Shaping a Minibinder Against a Bacterial YdhG-like Protein

A tryptophan in a loop is the most distinctive residue of this site on the target, a bacterial YdhG-like domain-containing protein. Its broad indole ring is joined by a second, glycine-rich loop and by strands bearing both hydrophobic side chains and arginines. The binder is a helical protein of 69 residues. All structures and binding outcomes here are computed from a model's assessment of the interface, and none is measured.

Target sequence: MGTTSTDVEHYLDDLQHPLKDGVLRLRAAILACDPDLTEHVKWNAPSFCRDGQDRVTFRLHPRDELQLVFHRGAGVRADTAEFTFHDPTGLLTWLAPDRAVIDFPDLRAVDVRQAQVVALVRRWVST

Starting binder: MIEEDIKEAKEIYKSYNDSDEPKLKKVIKRIVKKAGLLDKYSPEEAEEIAMFNLLILGPEFFEKFIRSQ

At the start, the binder's third helix lays Phe52, Ile56 and Leu57 across the target surface that includes Trp43, Arg59 and Val69. Each round makes replacements in the best design so far, called the template, and is judged against it.

Round 1 makes K64E, and predicted binding is essentially unchanged. Neither lysine nor glutamate at this position in the binder's fourth helix keeps a contact with the target, which probably explains why reversing the charge matters so little. The starting design remains the template.

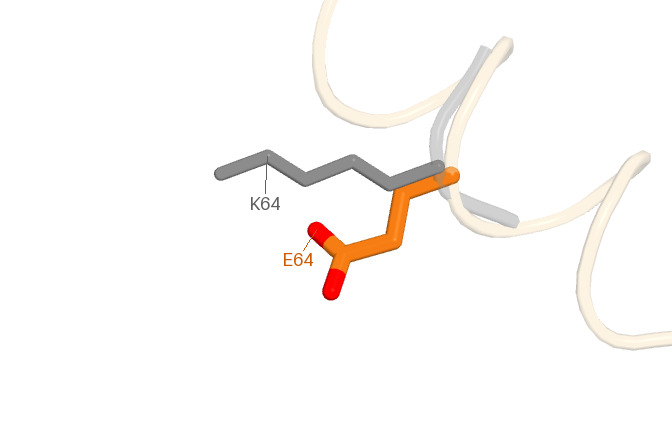
The K64E replacement, with the old side chain gray and the new one orange; target residues, blue in close-ups, are too distant to be drawn here. In every panel, a dashed line is a polar contact in that particular model; only those that persist from model to model count as bonds in the text.

Round 2 makes Y13E+L55E, and predicted affinity is lower. In the binder's first helix, Tyr13 hydrogen-bonds to target Arg99, whereas glutamate there only grazes target Gly75. Glu55 still rests against target Ala74, but puts a charge beside a methyl group that leucine seems to suit better. Either change could account for the loss, which comes despite a new hydrogen bond from binder Glu48 to the backbone of target Asn44. Neither is kept.

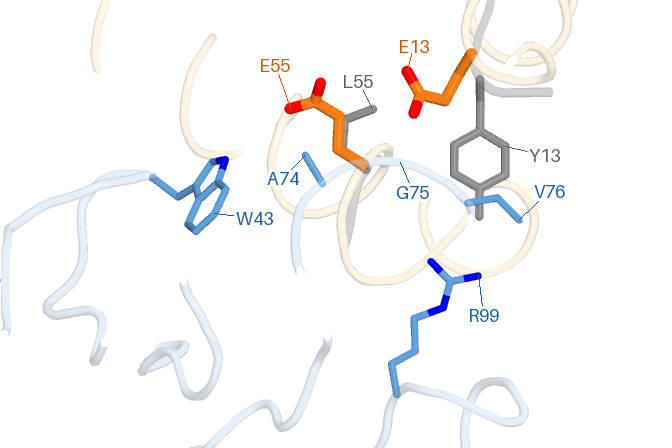
Y13E+L55E with target Trp43, Ala74, Gly75, Val76 and Arg99.

In round 3, Y41T+E45H+N53D sharply reduces predicted binding. In the template, the loop residue Tyr41 lies against target Pro62, Glu45 brushes target Asn44, and Asn53 hydrogen-bonds to target Arg59. The variant cannot be placed reliably on the target, so its contacts are unknown. Losing the tyrosine ring may contribute, but the replacements cannot be judged separately, and all are dropped.

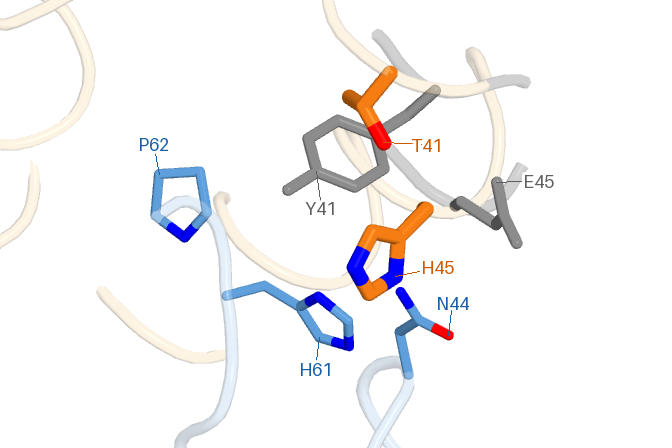
Y41T+E45H near target Asn44, His61 and Pro62, with the variant laid onto the template's pose.

Round 4 introduces F52W+I56T+Q69I, and predicted affinity is much lower. Binder Phe52 normally sits among target Trp43, Thr57, Arg59 and Val69, while binder Ile56 meets target Trp43, His71, Gly73 and Ala74. The binder's terminal Gln69 hardly reaches target Pro62. Reshaping two central side chains at once may spoil the fit, although the model gives no dependable arrangement with which to check this. The template stands.

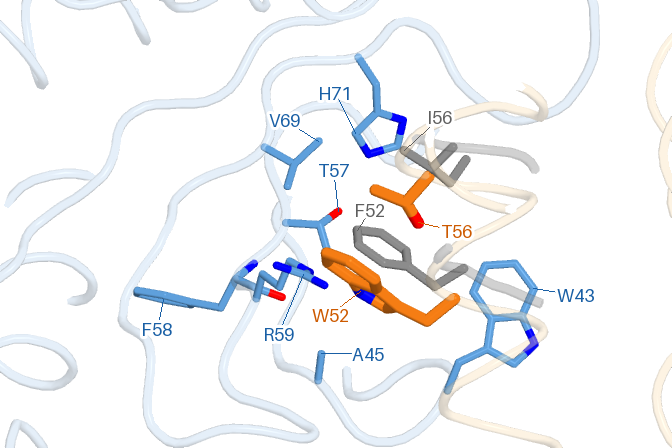
F52W+I56T with target Trp43, Thr57, Arg59, Val69, His71 and their neighbours.

With E45H+I56Y+G58D in round 5, predicted binding is greatly reduced. The variant again has no trustworthy position on the target. Tyrosine may be too bulky for the space that binder Ile56 occupies, and aspartate may restrict the binder loop where Gly58 skims target Arg99. Histidine at position 45 has appeared only alongside other replacements, so its share is unknown. The set is discarded.

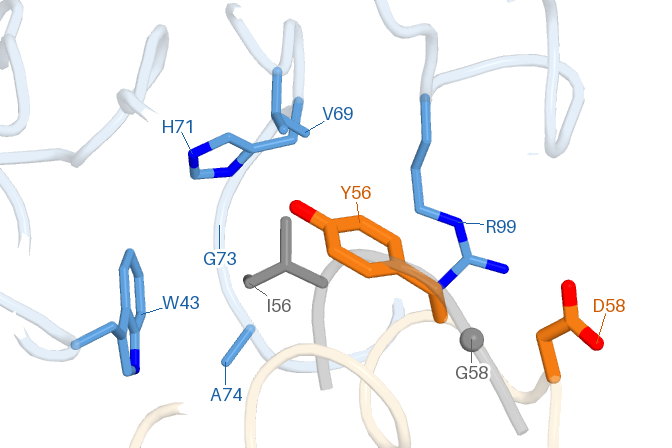
I56Y+G58D superimposed on the template's pose, near target Trp43, His71, Ala74 and Arg99.

Round 6 makes E48R+I49L+F52L, leaving predicted binding about unchanged. Binder Arg48 still leans on target Trp43 but lacks the glutamate's hydrogen bond to its backbone, and binder Leu49 reaches target Asn44 as well as His61. Leu52 keeps target Trp43 and Arg59 while giving up Thr57 and Val69. Elsewhere in the binder, Tyr13 and Tyr41 lose contacts as Leu55 and Ile56 gain them. These shifts may offset one another, so a smaller hydrophobic residue at 52 appears tolerable in this company. The template is retained.

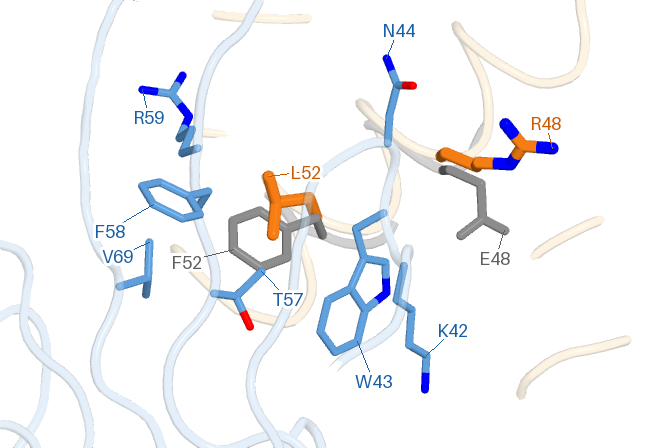
E48R+F52L with target Trp43, Asn44, Thr57, Arg59, Val69 and their neighbours.

In round 7, Y41Q+F52W lowers predicted affinity. Binder Trp52 meets the same target residues as phenylalanine, so the larger ring finds no new partner. Gln41 only skirts target Asn44, His61 and Pro62, where tyrosine lay firmly on the proline. Target Arg99 also loses its hydrogen bond to binder Tyr13 and gains one to the backbone of binder Leu55. The weaker proline contact is a plausible cost, but it is not isolated. Neither replacement goes forward.

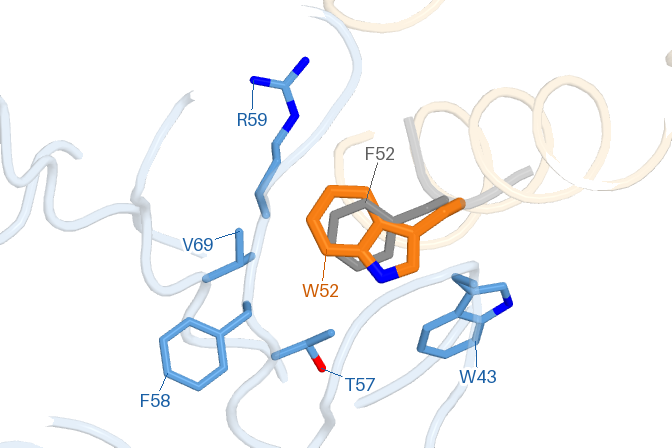
F52W among target Trp43, Thr57, Phe58, Arg59 and Val69.

Round 8 makes M1G+N17S+A50G, and predicted binding is improved. These positions lie at the binder's amino terminus, in a loop and in the third helix, and none holds a lasting contact with the target before or after. The contacts therefore do not explain the gain, although a subtle adjustment of the binder's own fold is possible. This variant becomes the template.

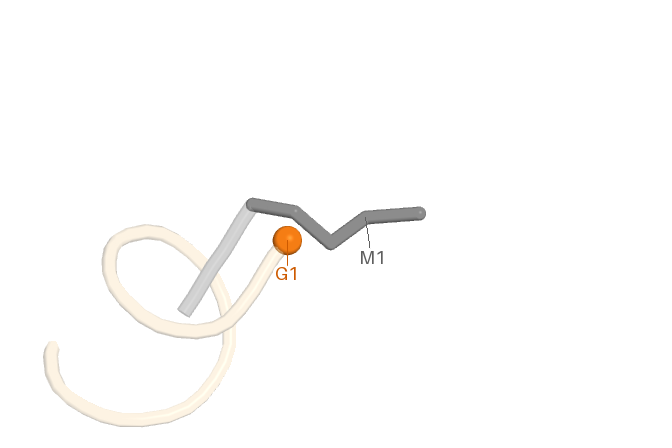
The M1G replacement, with no target residue near enough to be drawn.

Round 9 introduces N53Y+F65V, and predicted binding is reduced. Binder Asn53 has only a glancing contact with target Arg59 in this template, and tyrosine does little more, brushing target Arg59 and Pro62. In the fourth helix, valine loses the contact that Phe65 makes with that proline. Binder Leu57 also parts from target Arg59, though binder Phe61 gains target Leu95. The lost packing may outweigh what is added, and the pair is dropped.

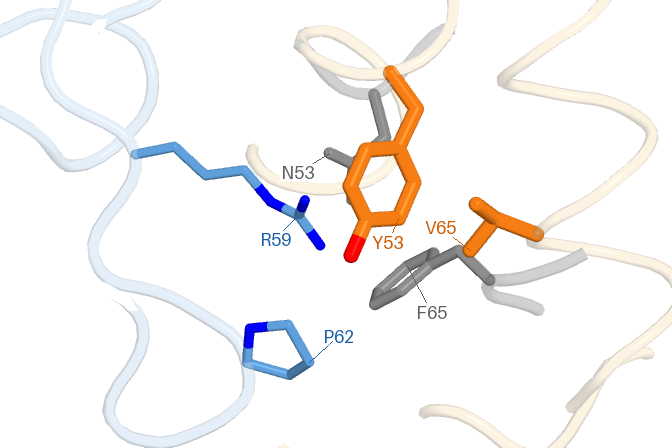
N53Y+F65V beside target Arg59 and Pro62.

For I49S+I56Q+L57V in round 10, predicted affinity is lower. Binder Ser49 no longer sits firmly against target His61. Gln56 keeps target Ala74 and the backbone hydrogen bond to target Arg99, but loses Trp43 and His71, while the shorter Val57 falls away from target Arg59. Binder Tyr13 and Leu55 lose packing too. A general thinning of hydrophobic contact is the likely cause, and the template stays.

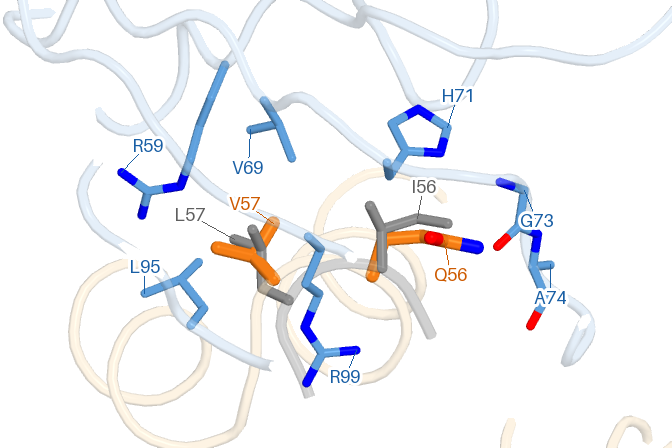
I56Q+L57V with target Arg59, Val69, His71, Ala74, Leu95 and Arg99.

Round 11 makes E45Y+N53W+S68E, which reduces predicted binding. Binder Tyr45 packs against and hydrogen-bonds with target Asn44 and His61, Trp53 settles on target Pro62, and Glu68 forms a salt bridge with target Arg63. Against these gains, binder Tyr13 loses its contact with target Val76. The contacts do not account for the result, a reminder that a busier interface need not be a better one. None of the replacements is kept.

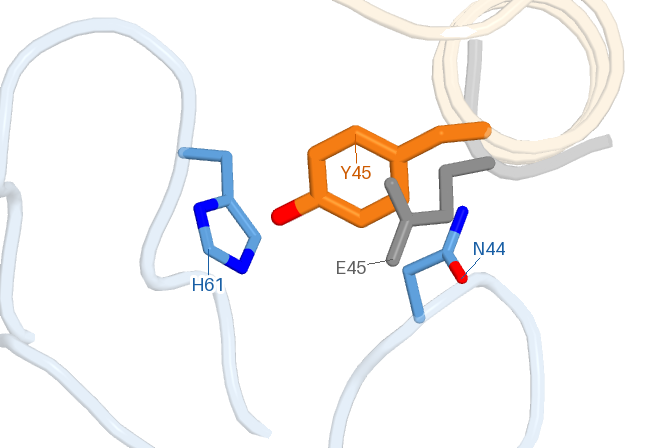
E45Y beside target Asn44 and His61.

In round 12, F52R+I56N gives far lower predicted affinity. Both hydrophobic side chains, which touch target Trp43 in the template, become polar, and the model finds no reliable way to seat the binder. Arginine at 52 would bring a positive charge close to target Arg59 and into a largely nonpolar patch. That is a reasonable suspect, though the asparagine may also contribute. The template is retained.

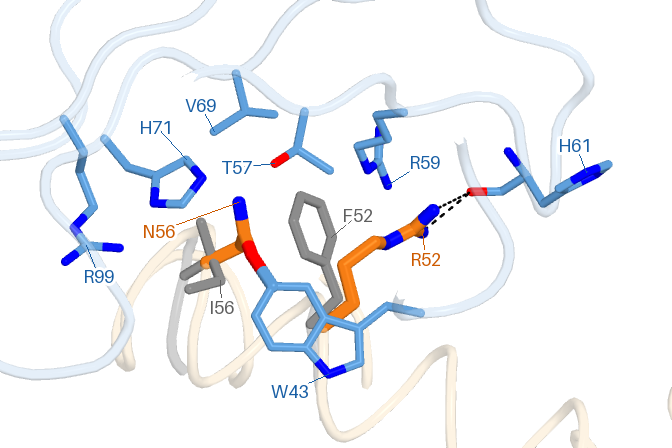
F52R+I56N with target Trp43, Arg59, Val69, His71, Arg99 and their neighbours.

Round 13 introduces Y41H+I56S, and predicted affinity is higher. Binder His41 makes only light contact with target Pro62. Ser56 gives up the isoleucine's packing against target Trp43, His71 and Ala74, but keeps the backbone hydrogen bond to target Arg99. The gains appear in the binder's first helix, where Tyr13 shifts from target Val76 onto Ala74 and Gly75, and Lys14 forms a backbone-to-backbone hydrogen bond with target Val76. The small serine may let this target loop settle against the binder. Both replacements enter the template.

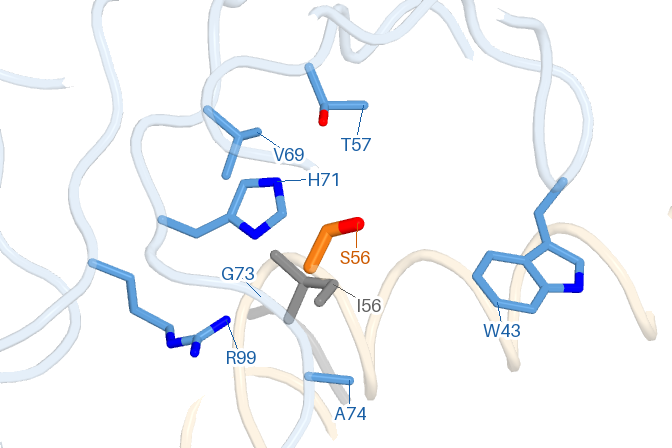
I56S with target Trp43, Thr57, Val69, His71, Gly73, Ala74 and Arg99.

Round 14 makes H41Y, and predicted binding is improved. The restored binder tyrosine again lies against target Pro62, a natural pairing because aromatic faces associate well with proline rings. This single replacement shows that the predictions prefer tyrosine to histidine here. It also credits the previous gain to Ser56, now the only difference from the round 8 design. The variant becomes the template.

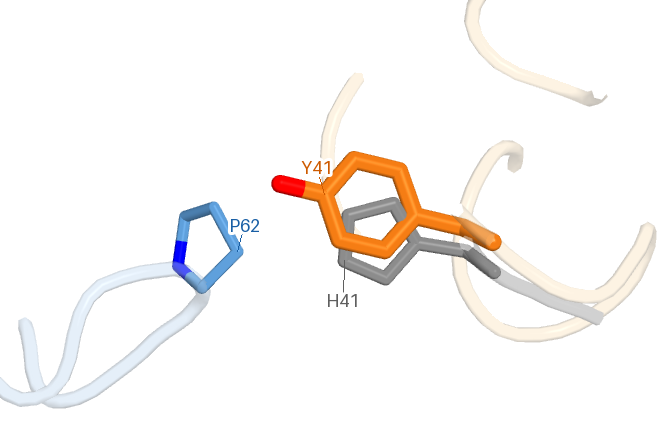
H41Y beside target Pro62.

With L55Q+S56D+L57V in round 15, predicted binding is severely reduced. In the template, Leu55 covers target Trp43 and Ala74, Leu57 meets target Arg59, Val69 and Leu95, and the backbones of Leu55 and Ser56 hydrogen-bond to target Arg99. The variant's placement is too uncertain to yield contacts. Stripping hydrophobic surface from this segment while pushing a carboxylate into the interface is probably costly, and the set is discarded.

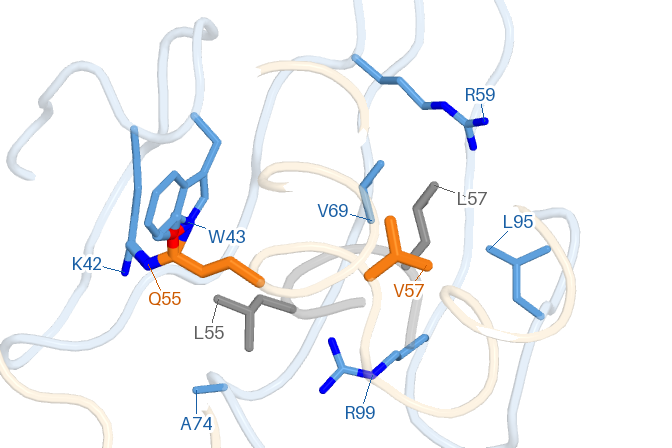
L55Q+L57V with target Trp43, Arg59, Val69, Ala74, Leu95 and Arg99.

Round 16 makes E48G+S56T, and predicted affinity is lower. Glycine removes the binder side chain that rests on target Trp43 and Asn44, and it may also loosen the helix. Thr56 keeps the backbone bond to target Arg99 and adds contacts with target Thr57, Val69 and His71, while binder Phe52 loses target Phe58. Either the missing glutamate or the added methyl group could be responsible. Neither replacement is kept.

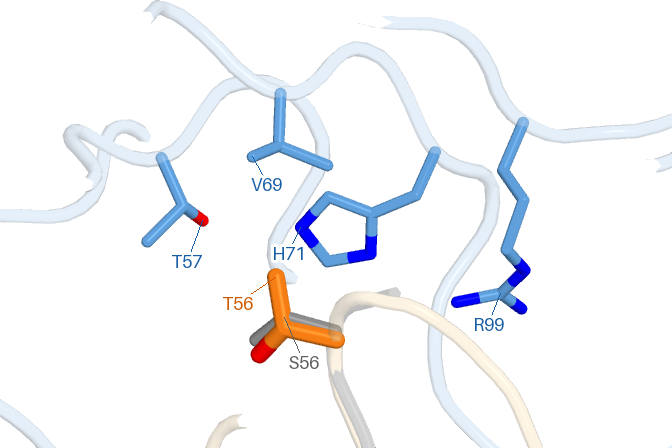
S56T with target Thr57, Val69, His71 and Arg99.

The best design is the round 14 template, which carries M1G+N17S+A50G+I56S. Its predicted binding is greatly improved over the start, and its interface is modelled with confidence.

Final binder: GIEEDIKEAKEIYKSYSDSDEPKLKKVIKRIVKKAGLLDKYSPEEAEEIGMFNLLSLGPEFFEKFIRSQ

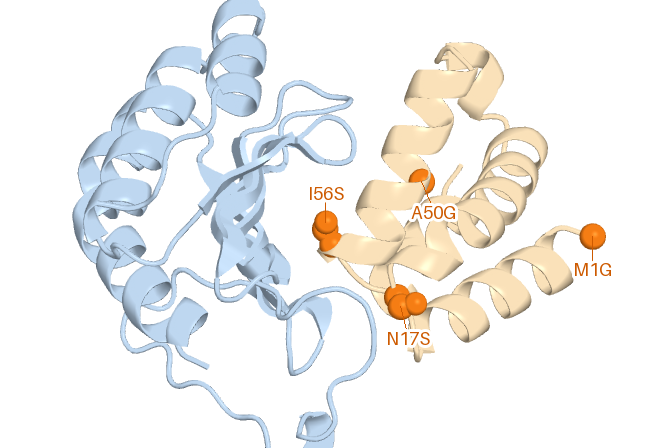
The whole final complex, with the target pale blue, the binder pale orange and the side chains that differ from the start shown as orange spheres.

Against this target, the predictions favor a hydrophobic centre on the binder's third helix. Phe52 spans target Trp43 and the strand residues Ala45, Thr57, Phe58, Arg59 and Val69. Binder Leu55 covers target Trp43 and Ala74, while binder Leu57 and Phe61 reach target Leu95. Binder Glu21, Lys25, Glu48 and Met51 further surround the tryptophan, with Glu21 also forming a salt bridge to target Lys42.

Around that centre, the predictions favor a small serine over isoleucine at binder position 56, with the backbone of positions 55 and 56 bonded to target Arg99. They favor tyrosine at 41 against target Pro62, and the best design keeps Tyr13 bonded to target Arg99, with the first helix lying along the target loop from Ala74 to Val76. What to avoid is less certain, because the evidence comes from combined replacements. The predictions disfavor sets that put arginine or tryptophan at binder position 52, a polar residue at 55, a bulky or charged residue at 56, or the shorter valine at 57, and they do not reliably reward extra contacts at the rim.